# Side-chain changes in a minibinder against a bacterial DUF4942 protein

The target is a bacterial DUF4942 domain-containing protein.

Target sequence: MDEFLADSLRKMNAETGLLSVLSEQFRNSLDNNFHLFDKHAFRKHEPRQEGRNVLNASLWDIMSTGLSQYPRQLVEERSAEVRKGFYKLLEDEEFVHSITYSSNSVKQVRCRFTKAKAMFEEVFDAYPA

Starting binder sequence: NMSAYEILLAMLYEVMEDEDEGLRDLAEDLAEVVEEEMGEELSPNGPVAFLMRKMFGLDAIDN

Predicted complex (target, then binder):
């Protein structure tokens, strides 16, 4: 697994400078999440919670992947909607279960990605431009 | 040869040089998660490996 991923990244970098592009996408996603949630990024939390909870790798997974797909300016413009959608997901017991228990199973991965994708589409695709 | 984990860590370490203390702290916390998974037997199927496959577009081949 690591060998395959490392080989794929080397091919990408050697051919087109693709690793530089992926690095920019990674940084953009990280910056977007930090803009939205500050110290609570990638953590289960309540709005205006002062103390930060532990990092949740499943939230990192879906939030990093999801917010890498949208331009920073659009994410900034739709910040209130993204935050509202995120906190609504944390009220969904099935979603919370998918990021808390057996999080690497096919069922749980499918569940959290499907629900997160629906939220991102509602926020960004319902307001094109 | 650098592993995919080492590449991700390098990206996070660059963020640790940012002027924003909050962003540096977040990057440091994420790097700890990456390092923990690198040390475990489950790293090929861990959440960080999954994230890297999704972000780098390599997911279509793995079942």
């Amino acid at each position: 697994m690591d060998e395959f991923l490392a080989d794929s990244l080397r091919k990408m970098n050697a051919e087109t400078g693709l690793l530089s592009v992926l690095s920019e996408q990674f940084r953009n996603s990280l910056d977007n999440n930090f803009h939205l949630f500050d110290k609570h990024a990638f953590r289960k939390h309540e709005p205006r919670q002062e103390g930060r909870n532990v990092l949740n790798a499943s939230l990192w997974d879906i939030m990093s992947t999801g917010l890498s797909q949208y331009p920073r300016q659009l994410v900034e413009e739709r910040s209130a909607e993204v935050r509202k959608g995120f906190y609504k997901l944390l009220e969904d017991e099935e979603f919370v279960h998918s990021i808390t228990y057996s999080s690497n199973s096919v069922k749980q991965v499918r569940c959290r990605f499907t629900k997160a994708k629906a939220m991102f589409e509602e926020v960004f695709d319902a307001y094109p431009a | 040869n650098m592993s995919a984990y080492e590449i991700l860590l390098a990206m996070l370490y660059e963020v640790m040089e940012d002027e924003d203390e909050g962003l540096r702290d977040l990057a440091e916390d994420l790097a700890e998660v990456v390092e923990e998974e690198m040390g475990e037997e489950l790293s090929p199927n861990g959440p960080v490996a999954f994230l890297m496959r999704k972000m780098f577009g390599l997911d279509a081949i793995d079942n």

All structures and binding effects described here are computational estimates and still need to be checked by experiment.

## Helix 2 and the preceding loop

The first candidate carries L26K in binder helix 2, where the leucine lies against target L30, F34, A41 and F42. The change is predicted to be severely damaging, and the starting design remains the current lead. No reliable binding arrangement emerges, probably because a charged amine is costly to bury among these nonpolar side chains.

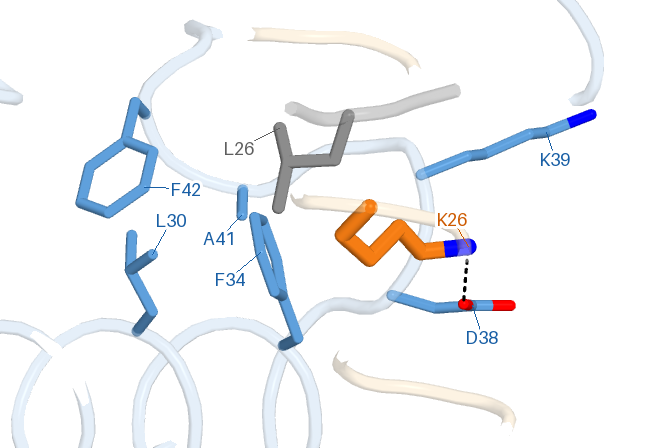
L26K near target L30, F34, D38, K39, A41 and F42, with the old side chain gray, the new one orange and target residues blue. Only one of the repeated predictions is pictured each time, with dashes for its possible hydrogen bonds; the discussion ignores those that don't recur across predictions.

One turn earlier, L23Q replaces a leucine touching target L30 and F34. The modelled interaction gets weaker. The binder shifts, and its glutamine keeps F34 but loses target L30, suggesting that an amide covers this hydrophobic patch poorly.

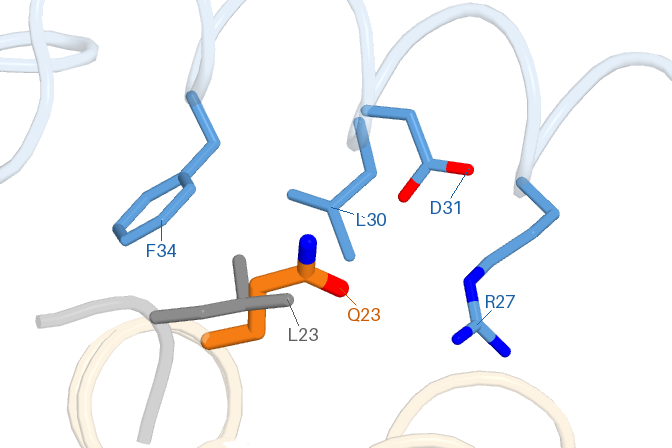
L23Q with target R27, L30, D31 and F34.

E19R reverses the charge of a binder loop residue that has no persistent contact with the target. It is predicted to be tolerated, without displacing the current lead. Although the binder moves, arginine finds no lasting partner either, which may explain why the charge matters little.

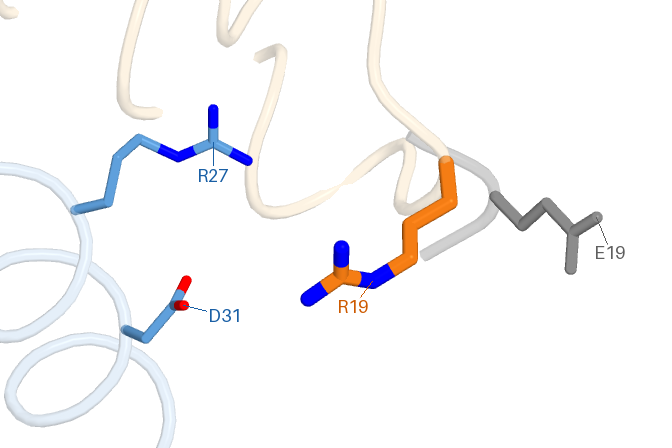
E19R with target R27 and D31.

## The N-terminus and helix 3

The next candidate combines N1W, at a terminal residue touching target R10, with F56V, at a helix 3 residue resting on target L9 and L22. Together they weaken the modelled interaction and are dropped. The tryptophan makes no stable contact, the valine only grazes target L22, and binder L58 loses target L5 and S8. Valine may be too short to replace the ring, but the two effects cannot be separated.

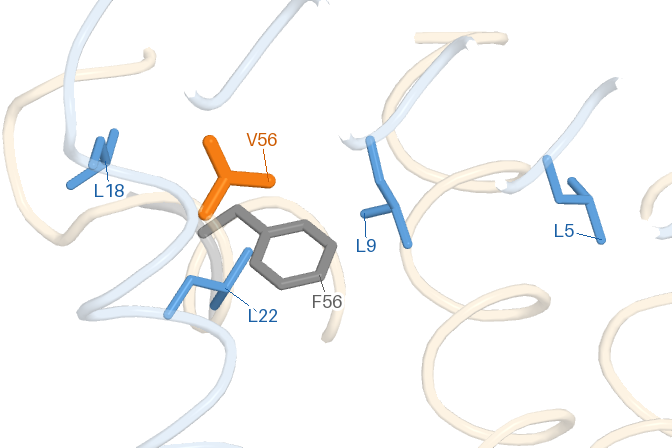
F56V with target L5, L9, L18 and L22.

## The patch at target L30 and F34

L23I alters the binder leucine that covers target L30 and F34. Predicted binding is essentially unchanged, so the current lead stays. Isoleucine retains both contacts, consistent with a site that accepts an aliphatic side chain of this size despite different branching.

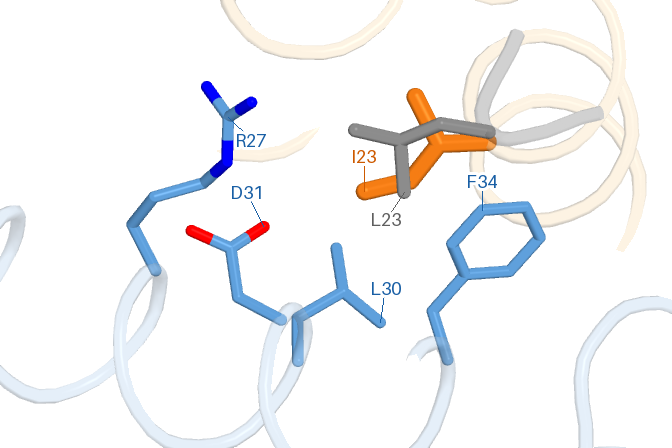
L23I with target R27, L30, D31 and F34.

E19R and L23I are then paired, changing the unengaged loop glutamate and the leucine on target L30 and F34. This combination is predicted to be tolerated, and it is not carried forward. Arginine again lacks a partner, while isoleucine holds the same patch and also reaches target D31, with no evident benefit.

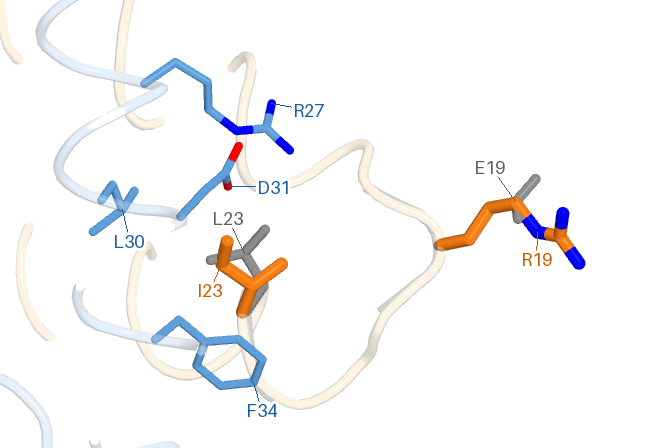
L23I and E19R with target R27, L30, D31 and F34.

## Around target F26 and F113

L12I in helix 1 and M55Q in helix 3 replace two binder residues that both touch target F26. The modelled interaction gets stronger, and this candidate becomes the current lead. In a shifted arrangement, binder I12 keeps F26 and adds target W60, which binder L8 now reaches too. Binder Q55 makes a backbone hydrogen bond with target Q25, hydrogen-bonds to target S64, and lies along S64, T65 and S68. An amide plausibly suits these hydroxyl-bearing neighbours better than methionine does, although neither change is tested alone.

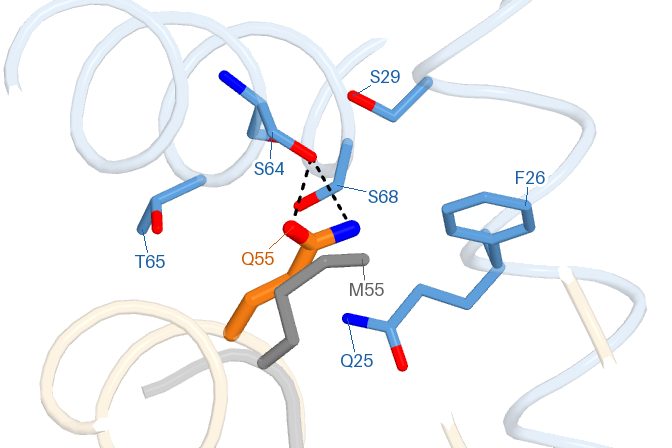
M55Q with target Q25, F26, S29, S64, T65 and S68.

F50V shrinks a helix 3 side chain that, in the current lead, touches only target V109. It is predicted to be advantageous and is carried forward. Despite its smaller size, valine contacts target D61, V109 and F113, perhaps because it nestles where the rigid ring no longer fits well.

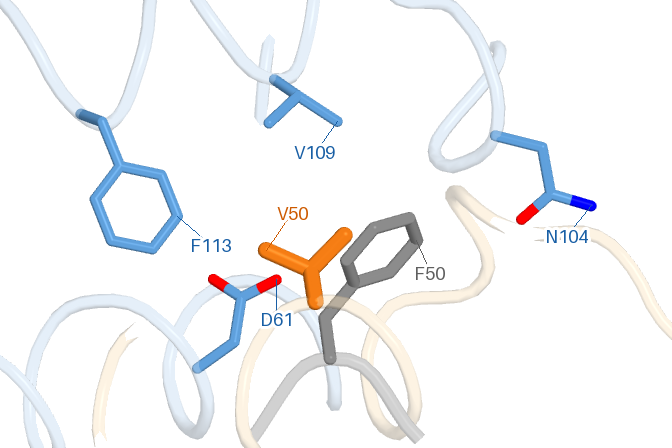
F50V with target D61, N104, V109 and F113.

## Helix 2 between target F34 and W60

D20G removes a loop side chain lying against target F34, while L26Q replaces the leucine on target L30 and F42. The modelled interaction gets much weaker, and both are discarded. No dependable complex is obtained. As with lysine, a polar group at binder position 26 is a likely cause, though glycine could also loosen the loop.

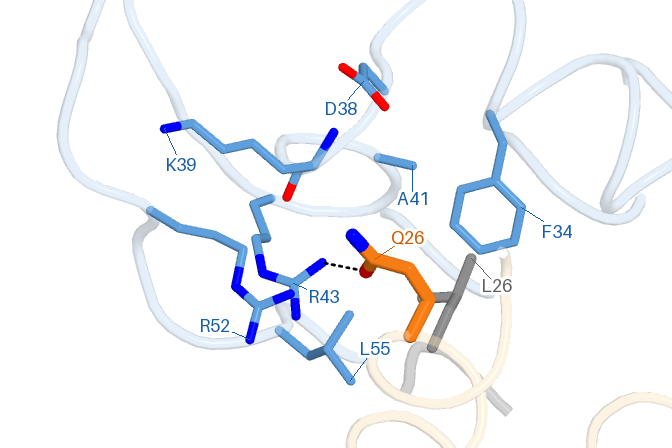
L26Q with target F34, D38, K39, A41, R43, R52 and L55.

Further along helix 2, V33L enlarges a valine in contact with target W60. The prediction is of severe damage, leaving the current lead in place. The binder can no longer be placed with confidence. Since leucine is also hydrophobic, the likely problem is limited room beside the tryptophan.

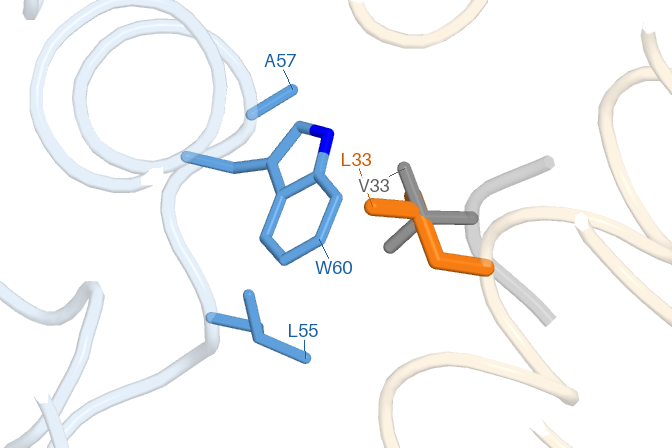
V33L with target L55, A57 and W60.

L23F puts an aromatic ring in place of the leucine on target L30 and F34. Modelled binding becomes far weaker, and no convincing arrangement is found. Read alongside glutamine and isoleucine, this suggests that binder position 23 needs both nonpolar character and roughly the volume of leucine.

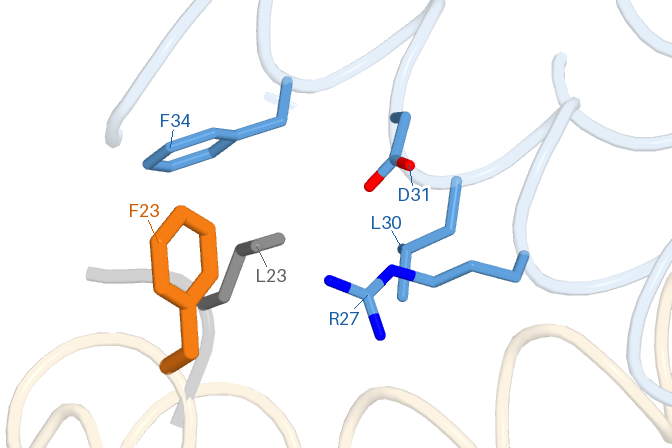
L23F laid onto the earlier design's pose, with target R27, L30, D31 and F34.

## Contacts with target L5 and F113

Y13W changes a helix 1 tyrosine that just brushes target L5, and K54G accompanies it, removing a helix 3 lysine that rests on target F113. The pair is predicted to be damaging and is set aside. Tryptophan gains no lasting contact, and glycine only skims target T65. Losing the lysine's hydrocarbon stem from the aromatic ring, or destabilizing the helix with glycine, could explain this, but Y13W may share responsibility.

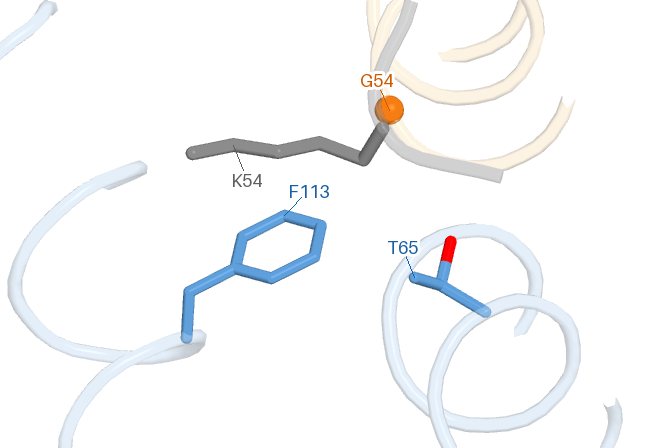
K54G with target T65 and F113.

## The surface from target F42 to N104

L30E introduces an acid into binder helix 2, where leucine meets target F42, L55 and W60. The modelled interaction weakens sharply, so the current lead stands. No credible complex forms, presumably because the carboxylate would give up water for a hydrophobic pocket.

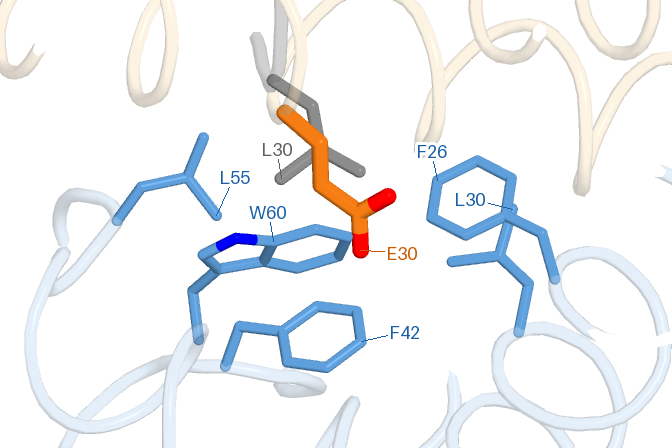
L30E with target F26, L30, F42, L55 and W60.

V50A trims the binder valine touching target D61, V109 and F113. This is predicted to be highly damaging, and valine is retained. Alanine holds none of these contacts, the binder moves, and its I12 and V33 both lose target W60. Position 50 thus appears to have an optimal size, with phenylalanine too bulky and alanine too short.

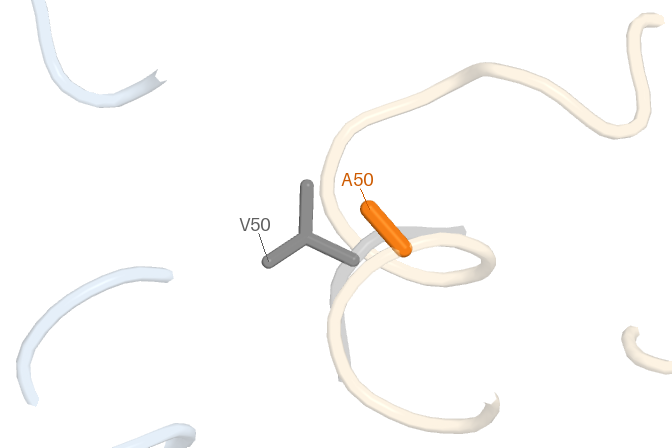
V50A, with the old binder laid onto the new pose and no target residue close enough to be drawn.

G46A adds a methyl group in the loop before helix 3, where glycine forms a backbone hydrogen bond with target N104. The modelled interaction gets stronger, making this candidate the current lead. Alanine only grazes N104, binder V33 gains target L55, and binder V50 loses target D61. These contacts do not clearly explain the gain, though alanine may stiffen the approach to the helix.

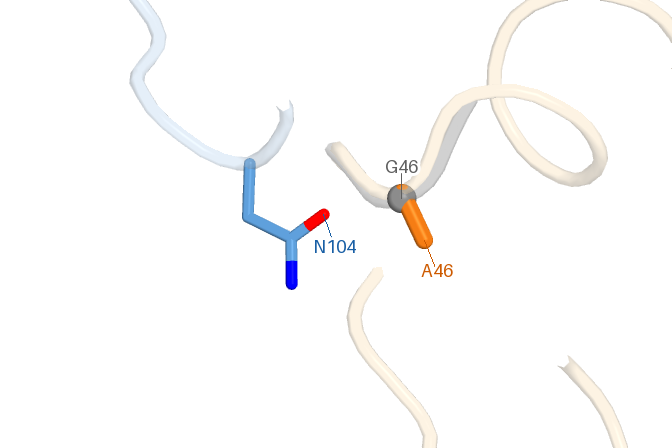
G46A with target N104.

## The ends of helices 1 and 2

E17Q neutralizes a helix 1 glutamate with no persistent target contact. The change is predicted to be tolerated, and the current lead is kept. Glutamine is equally unengaged, so this charge probably contributes little to the interface.

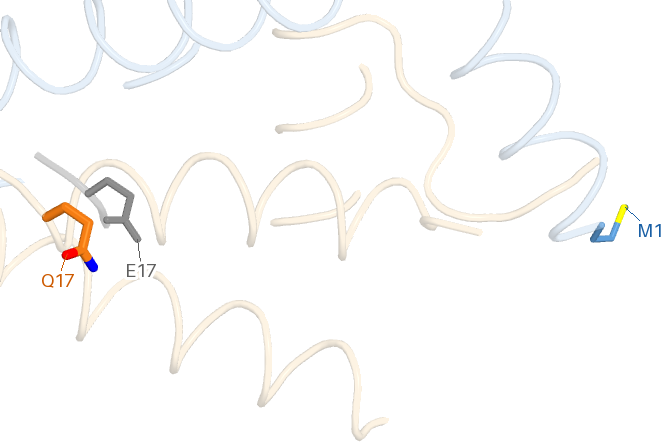
E17Q with target M1.

V33D replaces the helix 2 valine that now touches target L55 and W60. Predicted binding is far weaker, and the change is rejected. No trustworthy arrangement is found. Aspartate is close to valine in size but charged, so together with V33L it points to a site that needs a side chain both small and nonpolar.

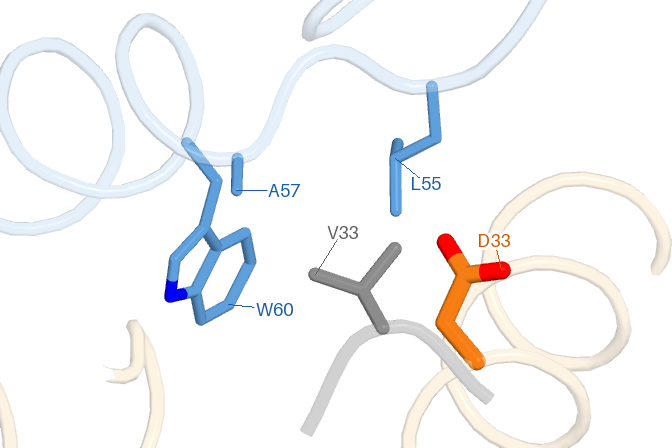
V33D with target L55, A57 and W60.

## What the target favors

The best design carries L12I, G46A, F50V and M55Q. Its predicted interaction is much stronger than that of the starting design, and its interface is modelled with confidence.

Final binder sequence: NMSAYEILLAMIYEVMEDEDEGLRDLAEDLAEVVEEEMGEELSPNAPVAVLMRKQFGLDAIDN

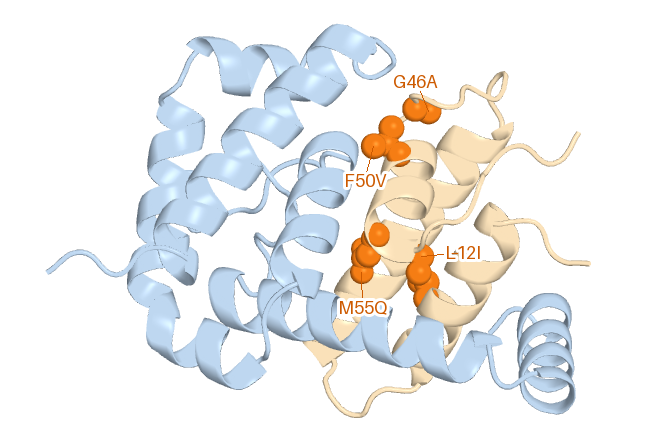
The whole final complex, with the target pale blue, the binder pale orange and side chains that differ from the start as orange spheres.

The predictions favor closely fitted aliphatic side chains on binder helix 2: leucine or isoleucine at 23, leucines at 26 and 30, and valine at 33. These cover target L30, F34, F42, L55 and W60. Beside them, binder D18 forms a salt bridge with target R27, and binder D29 with target R43 and R52, though neither is varied here.

Around helix 3, the models prefer alanine at 46 and valine at 50, the latter against target V109 and F113. Glutamine at 55, facing target Q25 and S64, is favored together with isoleucine at 12 against target F26 and W60. Binder K54 and F56 seem worth keeping, on the less certain evidence of paired changes, while positions 17 and 19 accept the substitutions tried.

The predictions argue against charged or polar groups on the hydrophobic face of helix 2, extra bulk at binder positions 23 and 33, and a side chain as small as alanine at position 50.